The surface this nanobody covers, on an NlpE N-terminal domain-containing protein from Spirosomataceae, takes in a short helical stretch, neighbouring strands and a few loop residues. Nobody has measured binding here: structures and outcomes alike are computed.

The target's sequence: MVFALHTVGNMKETILIYVSILIAGGSLSGCSDVDPERAAVIIQRDYTMCGACGGWFVQIDSVQYRADVAAPYNKEFTPVWIRFKKDESDGLKVWGRWINITSIRNRE

The starting nanobody: QLQLVESGGGLVQAGGSLRLSCTASGSTLLMGWFRQGPGKEREFVAVIDVSDGITYYVDSVKGRFTISRDNAKNTLYLQMNSLKSEDTAVYYCAAVNVTSPTDDYWGKGTRVTVSS

Predicted structure:
């Protein structure tokens, strides 16, 4: 819209400034309500039989968490981008370092 | 390997109080207490996250037991108030090691007997 008002003359520098501002503003607006993605690796399924066990191990930095991981991401050593919240609903979820994955996509 | 040494168990009358301690030999991510009553499976009692201090308790002890930690001494505590005969159990200190976060470590346990 503003772009259409700058059609003639020495507008190259002005357009670049406005476009940069608009792109930055638009990007910030689109991401402000959502936590940033974290780099993670889906490691392997946990077959351990205990109250805090199960699911898949998910490596984020130096810590392995547990999560339910759906297809197609439930494969060993799968790099992903995730968003998550720690599951603090009870002590076994805390003890097992369970997370609830709120978004997931392939990383590469 | 991470070692956990519990103390503070004993015989106490119903309505009484007891404080358990557990000293860890290394850095931990989570520490907690579990217990096993006669003829029963081991059950969760309480947990504390070492990094942010968030705690959780099983409903049967909520309001009576308090888990806490002294970071300088690397020592976990369980303050048990208003004890009931149902609290009779071997209490186990447990931890998750910072260097091996997928492995749980267990103390040998300390016996608590609540008499009526």
């Amino acid at each position: 819209m503003v772009f259409a008002l700058h059609t003639v003359g020495n507008m190259k520098e002005t357009i670049l400034i406005y476009v940069s501002i608009l792109i930055a503003g638009g990007s910030l607006s689109g991401c402000s309500d959502v936590d940033p993605e974290r780099a993670a690796v889906i490691i392997q399924r946990d077959y351990t039989m205990c109250g805090a066990c199960g699911g898949w191990f998910v490596q984020i930095d130096s810590v392995q968490y547990r999560a339910d991981v759906a297809a197609p991401y439930n494969k060993e050593f799968t790099p992903v981008w995730i968003r998550f919240k720690k599951d603090e609903s009870d002590g076994l979820k805390v003890w097992g370092r369970w997370i609830n994955i709120t978004s997931i996509r392939n990383r590469e | 390997q991470l070692q956990l040494v519990e103390s503070g168990g004993g015989l106490v009358q119903a309505g009484g109080s007891l404080r358990l301690s557990c000293t860890a030999s290394g850095s931990t991510l989570l520490m907690g207490w579990f217990r096993q009553g006669p003829g029963k499976e081991r059950e969760f009692v309480a947990v504390i996250d070492v990094s942010d201090g968030i705690t959780y308790y099983v409903d049967s002890v909520k309001g009576r037991f308090t888990i806490s930690r002294d970071n300088a001494k690397n020592t976990l505590y369980l303050q048990m108030n208003s004890l009931k005969s149902e609290d009779t159990a071997v209490y186990y200190c447990a931890a998750v090691n910072v260097t091996s976060p997928t492995d749980d470590y267990w103390g040998k346990g300390t016996r608590v007997t609540v008499s009526s």

Numbering runs sequentially along each chain, without an antibody scheme. Every substitution is in the binder, and each mutant is made from and compared with the best design so far, the incumbent.

Q: Judge the Val96Arg and Asp104Leu mutant: does binding drop?

A: Yes, predicted binding drops. In the incumbent, binder Val96 and Asp104 both rest against target Trp95, and the aspartate also hydrogen-bonds to it. The mutant cannot be placed reliably on the target, so neither substitution can be singled out.

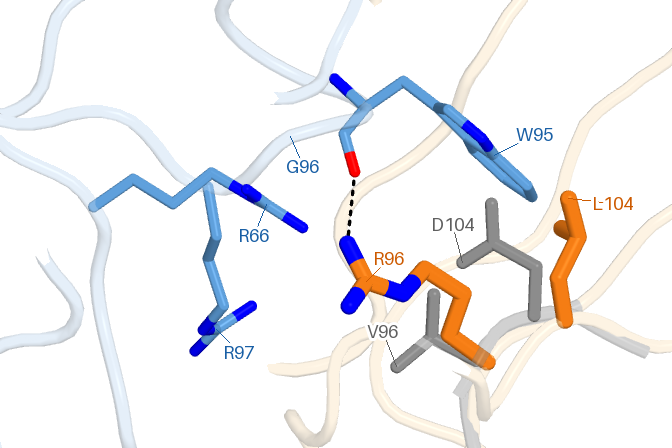
Val96Arg and Asp104Leu near target Arg66, Trp95 and Arg97, with old side chains gray, new ones orange and target residues blue. In every panel, a dashed line is a polar contact in that particular model; the text follows the consensus of the predictions, so the two can differ.

Q: Verdict on Leu30Trp with Tyr56Leu?

A: Detrimental, as computed. Binder Leu30 lies against target Val94 and Trp95, while binder Tyr56 covers target Asp90 and Gly91. Tryptophan adds bulk and leucine gives up a flat ring, either of which might spoil the fit, but no dependable complex emerges.

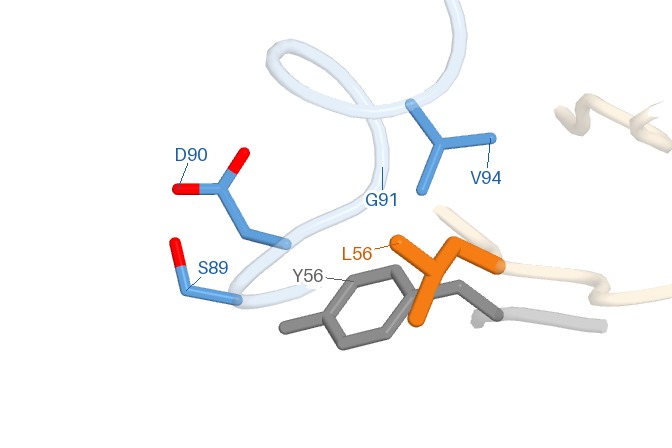
Tyr56Leu beside target Asp90, Gly91 and Val94.

Q: If the incumbent acquires Pro101Thr and Asp104Ala, which way does binding move?

A: Downward, the prediction says. Binder Pro101 makes a backbone hydrogen bond to target Arg97, and threonine may loosen that loop. Alanine cannot reproduce the aspartate's hydrogen bond to target Trp95. With the mutant's placement uncertain, we cannot tell whether either matters.

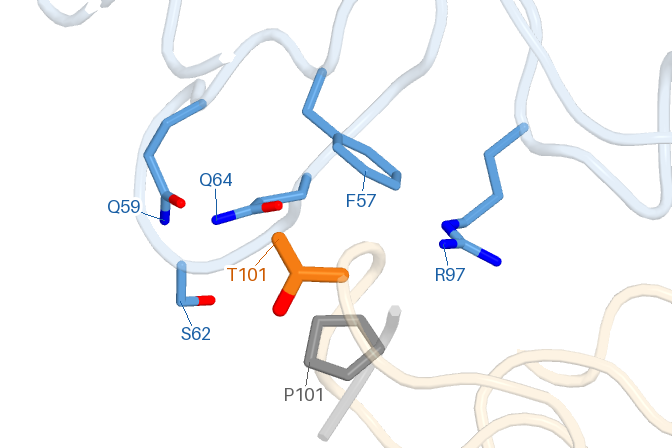
Pro101Thr laid onto the incumbent's pose, near target Phe57, Gln64 and Arg97.

Q: Might Leu30Ser with Pro101Tyr make this a weaker binder?

A: Yes, it is expected to be weaker. Small, polar serine is probably a poor replacement for leucine against target Val94 and Trp95, and tyrosine removes proline's backbone constraint near target Arg97. Both are inferences, since the mutant finds no convincing position.

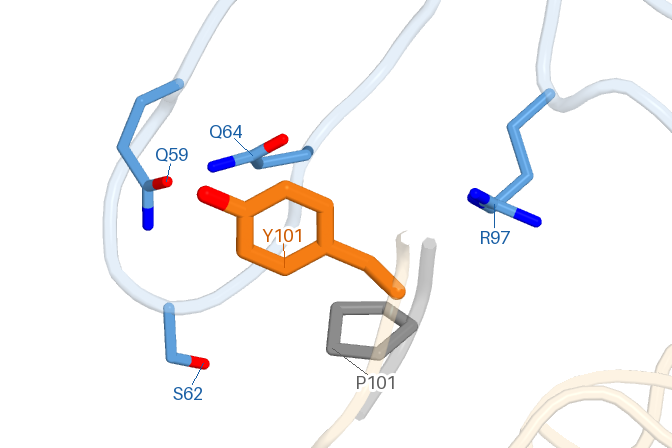
Pro101Tyr overlaid on the incumbent's pose, with target Ser62, Gln64 and Arg97.

Q: Is Val47Ala with Ala94Val an improvement or a regression?

A: A predicted regression. Binder Val47 touches target Val94 and Trp95, and binder Ala94 meets that same tryptophan. Trimming one side chain while enlarging the other may misshape the hollow that receives the ring, although the new contacts are unresolved.

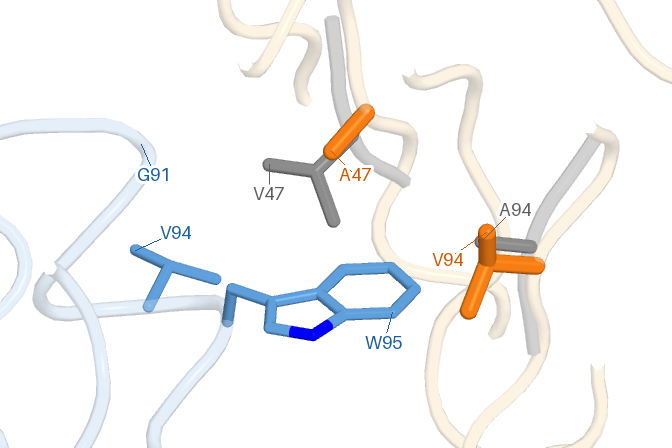
Val47Ala and Ala94Val around target Gly91, Val94 and Trp95.

Q: Judge Leu30Trp with Ala94Leu: does binding drop?

A: Yes, modelled binding drops. Both original side chains contact target Trp95, and both replacements are larger. No trustworthy arrangement results, and crowding is a plausible reason: hydrophobic bulk helps only where there is room for it.

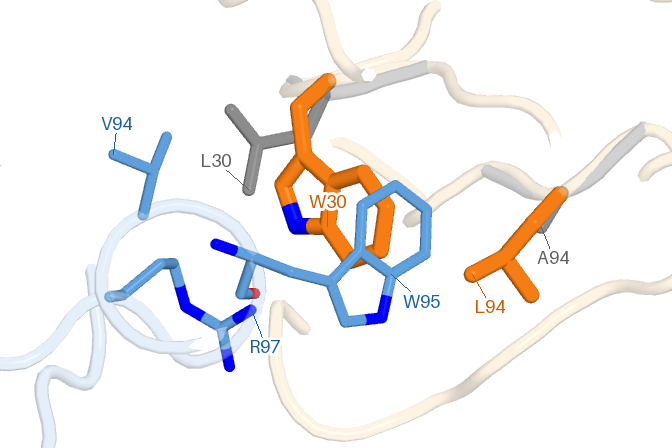
Leu30Trp and Ala94Leu laid onto the incumbent's pose, by target Val94, Trp95 and Arg97.

Q: Verdict on Leu30Phe with Met31Phe?

A: Detrimental, by prediction. Binder Leu30 sits against target Val94 and Trp95, whereas binder Met31 only grazes the tryptophan. Two rigid rings may fit poorly there or disturb the nanobody's own packing; how this mutant docks remains unclear.

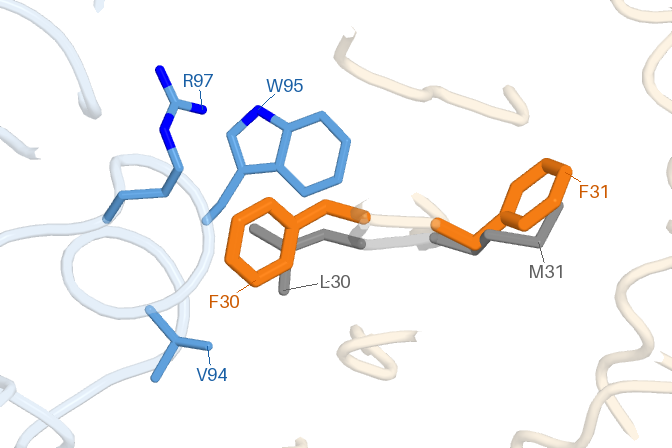
Leu30Phe and Met31Phe with target Val94, Trp95 and Arg97.

Q: Suppose the incumbent takes on Ala94Trp and Ala95Met. Where does binding go?

A: Downward, as modelled. Binder Ala94 offers just a methyl group to target Trp95, and binder Ala95 hardly reaches it. An indole in place of that methyl could take up the space the target's ring needs, though there is no reliable complex to confirm it.

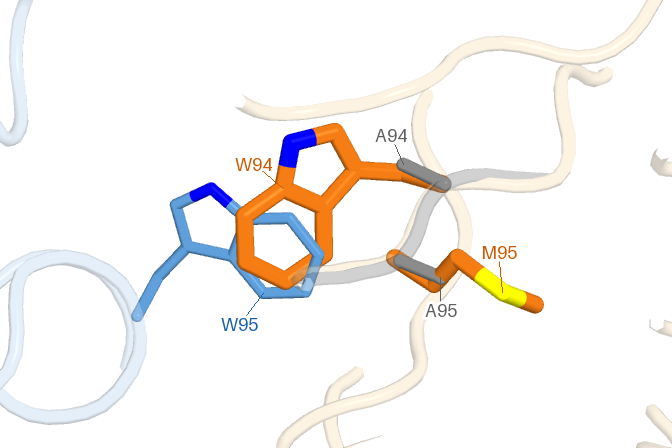
Ala94Trp and Ala95Met overlaid on the incumbent's pose, beside target Trp95.

Q: Would you say Ala94Trp with Pro101Asp weakens the binder?

A: Yes, it is predicted to be weaker, and the starting design remains the incumbent. Aspartate might suit nearby target Arg97, but it replaces a stiffening proline and comes with the same large ring aimed at target Trp95. The placement is too uncertain to separate these effects.

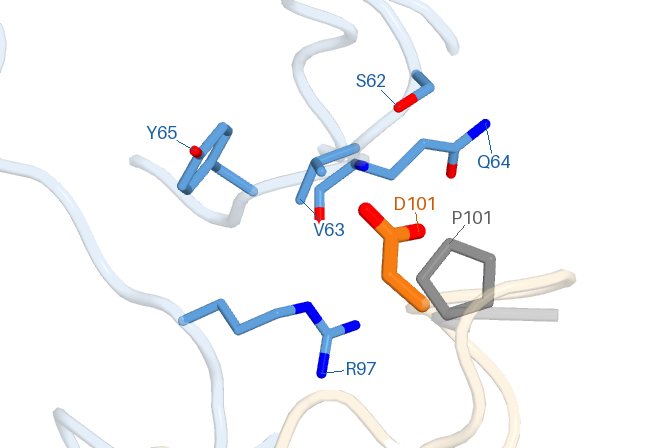
Pro101Asp laid onto the incumbent's pose, near target Val63, Gln64 and Arg97.

Q: Is Leu29Asp with Ile54Lys an improvement or a regression?

A: A large predicted improvement, and both substitutions are carried forward. Binder Leu29 only brushes target Val63 and Arg97, and the aspartate has no steady partner. Binder Lys54, like the isoleucine, just skims target Glu88. Elsewhere, binder Val98 gains contact with target Val63 and Arg97, while binder Val47 leaves target Val94. The new charges may complement the target at a distance, but direct contacts do not explain so large a gain.

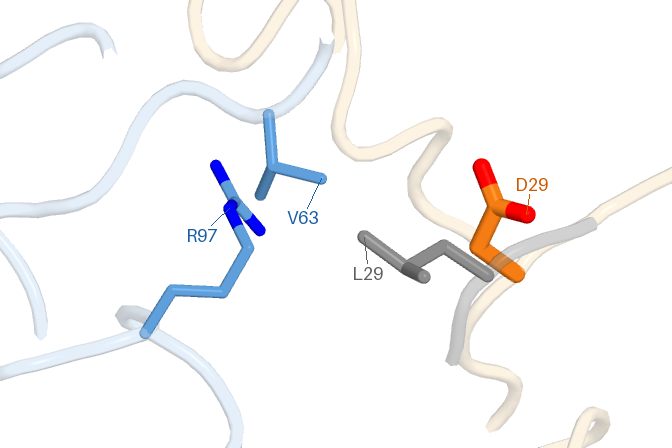
Leu29Asp near target Val63 and Arg97.

Q: Judge Val96Lys with Thr102Arg: does binding drop?

A: No, predicted binding climbs, and this mutant becomes the incumbent. Binder Arg102 keeps threonine's contact with target Phe57 and adds hydrogen bonds to target Gln44 and Gln64, as suits a long side chain rich in donors. Binder Lys96 still lies along target Trp95 and Arg97, though near the like charge of target Arg66. Binder Asp29 now forms a salt bridge with target Arg97, and binder Val47 regains target Val94. Either substitution could contribute.

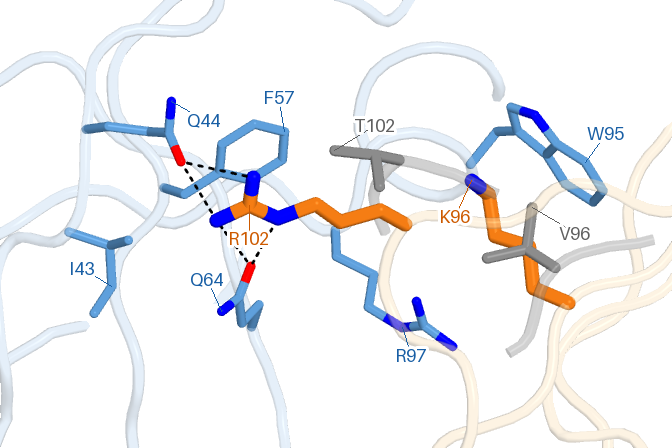
Thr102Arg and Val96Lys among target Gln44, Phe57, Gln64, Trp95 and Arg97.

Q: Verdict on Asp29Ile with Lys54Ser?

A: Severely detrimental, as computed. In the incumbent, binder Asp29 pairs with target Arg97, and binder Lys54 by now pairs with target Glu88. The neutral replacements lose both salt bridges, and some packing goes too. A new bridge from binder Asp52 to target Lys86 does not compensate, which suggests that at least one of the lost pairs matters.

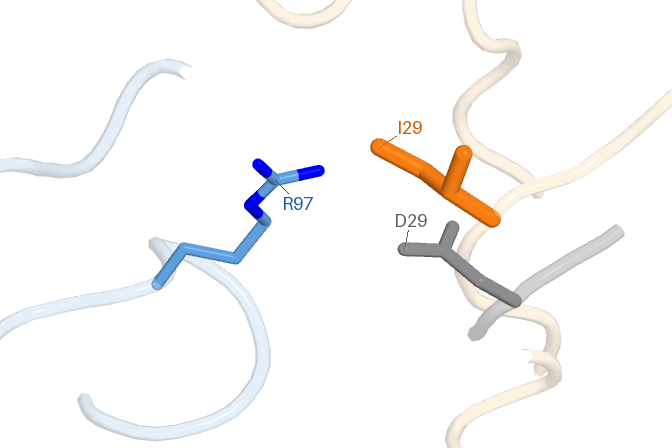
Asp29Ile beside target Arg97.

Q: If the incumbent acquires Leu30Val and Tyr56Thr, which way does binding move?

A: Steeply downward, in the prediction. Binder Leu30 touches target Val94, Trp95 and Arg97, and binder Tyr56 spans target Glu88, Gly91 and Val94. Both replacements are shorter and branch close to the backbone, so they may fail to reach. No well-defined complex survives.

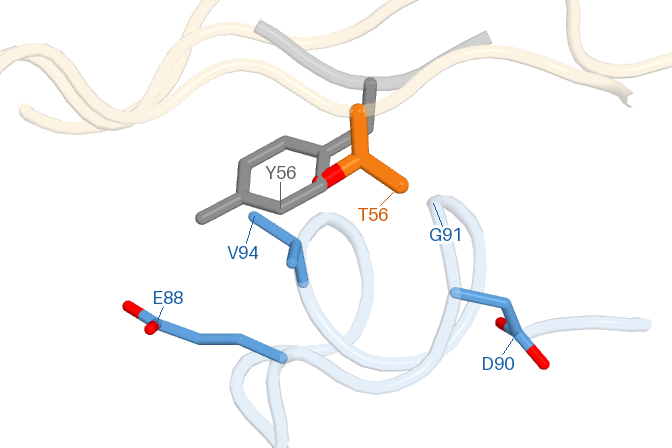
Tyr56Thr with target Glu88, Asp90, Gly91 and Val94.

Q: I wonder, does Ala95Ser with Val98Asp make a weaker binder?

A: Not weaker, just about equivalent as modelled, so the incumbent stays. Serine, like alanine, scarcely meets target Trp95. Binder Asp98 keeps the contact with target Val63, adding a backbone hydrogen bond with target Gln64 and a salt bridge with target Arg97. That arginine also picks up binder Asp49, but loses binder Asp29 and Lys96. The exchange of partners may simply cancel out.

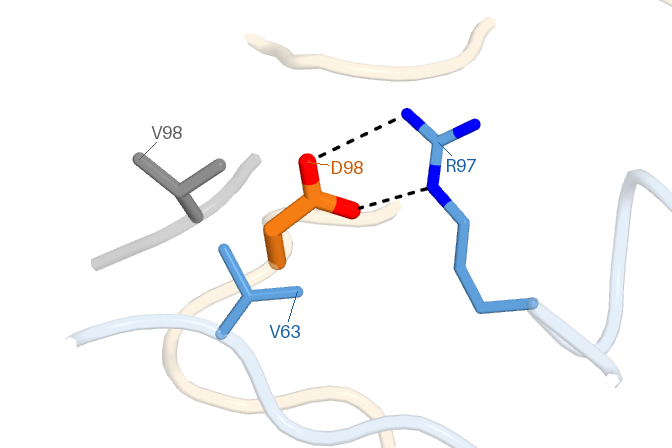
Val98Asp beside target Val63 and Arg97.

Q: Is Asp29Leu with Pro101Thr an improvement or a regression?

A: A computed regression. Threonine retains proline's contact with target Gln64 and adds a hydrogen bond, but leucine gives up the salt bridge to target Arg97, and binder Val98 slips off target Val63. This again points to the value of an acid at binder position 29, without isolating it.

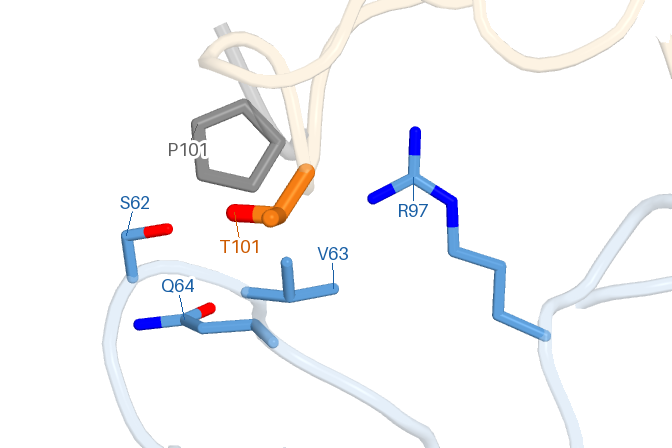
Pro101Thr near target Val63, Gln64 and Arg97.

Q: Judge Val98His with Asp104Gly: does binding drop?

A: No, it is predicted to climb, and both substitutions join the incumbent. Histidine rests on target Val63 as valine does. Glycine surrenders the aspartate's hydrogen bond and packing with target Trp95, and binder Val47 loses that ring too. The contacts leave the gain unexplained, but the hydrogen bond is evidently dispensable here.

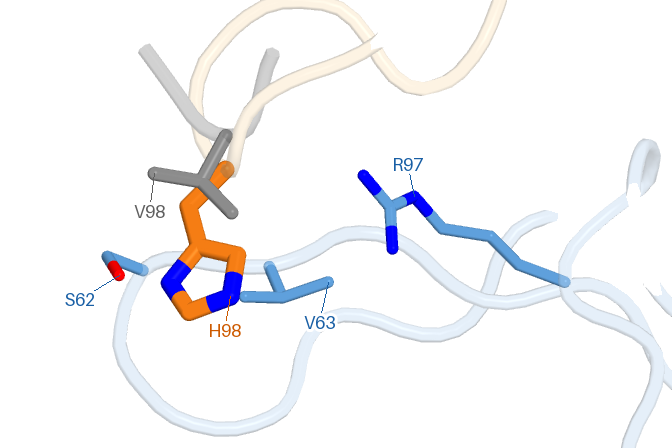
Val98His with target Ser62, Val63 and Arg97.

Q: Verdict on Tyr56Lys with Gly104Gln?

A: Strongly detrimental, by prediction. Lysine hydrogen-bonds to the backbone of target Glu88 and still meets target Asp90 and Gly91, but lacks tyrosine's packing against target Glu88 and Val94. Glutamine restores a hydrogen bond to target Trp95. Some packing is gained elsewhere, yet binder Leu30 loses target Val94, and binder Asn97 loses its backbone hydrogen bond to target Arg97. Poorer coverage of the helix may outweigh the added bonds.

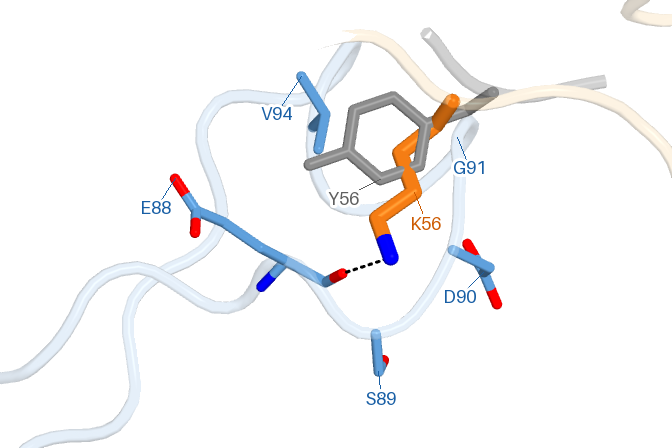
Tyr56Lys against target Glu88, Asp90, Gly91 and Val94.

Q: Suppose the incumbent takes on Ala95Val and Arg102Asn. Where does binding go?

A: Downward, as computed. Valine remains as marginal to target Trp95 as alanine. Asparagine keeps the contact with target Phe57 and the hydrogen bond to target Gln64, but loses the one to target Gln44. Its shorter reach is a likely cause, though valine may share the blame.

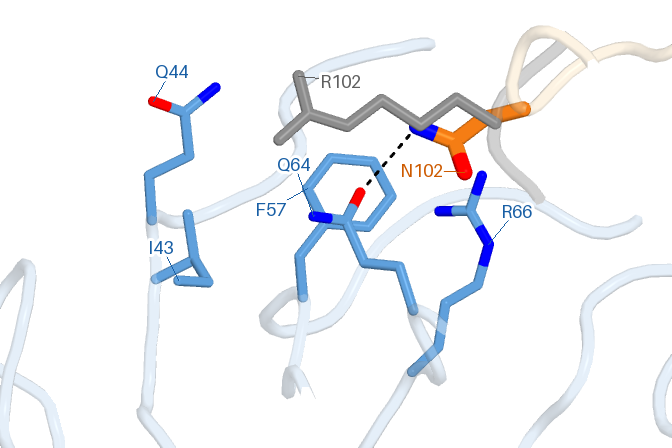
Arg102Asn among target Gln44, Phe57 and Gln64.

The best design overall carries Leu29Asp, Ile54Lys, Val96Lys, Val98His, Thr102Arg and Asp104Gly. Its complex is modelled with confidence, and it is predicted to bind far better than the start.

Its sequence: QLQLVESGGGLVQAGGSLRLSCTASGSTDLMGWFRQGPGKEREFVAVIDVSDGKTYYVDSVKGRFTISRDNAKNTLYLQMNSLKSEDTAVYYCAAKNHTSPRDGYWGKGTRVTVSS

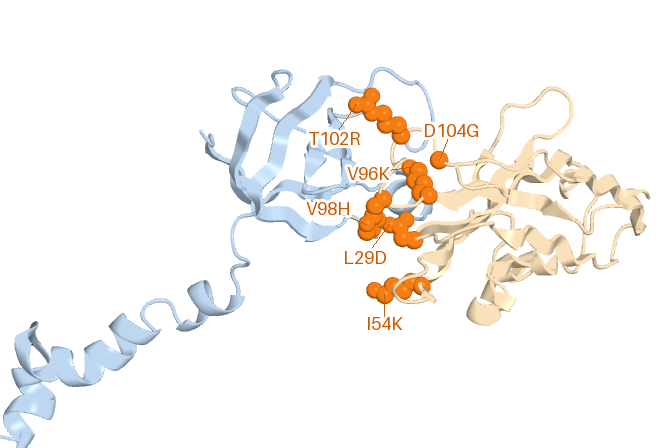
The whole final complex, with the target pale blue, the binder pale orange and side chains that differ from the start as orange spheres.

What, then, does this target want? The predictions favor a close-fitting nonpolar seat for its helix. Binder Leu30, Phe34, Ala94 and Lys96 surround target Trp95, while binder Phe44, Val47 and the broad ring of Tyr56 cover the stretch around target Gly91.

Around that seat, they favor complementary polar groups: an acid at binder position 29 for target Arg97, a base at 54 for target Glu88, and a long hydrogen-bond donor at 102 that lies on target Phe57 and reaches target Gln44 and Gln64. Binder His98 and Gly104 are favored together, for unclear reasons.

They discourage resizing binder Leu30, enlarging binder Ala94, or replacing binder Tyr56 or Pro101, and they give little reason to chase new polar bonds at the cost of existing contacts. Because the substitutions all come in pairs, each preference for a single position remains an inference.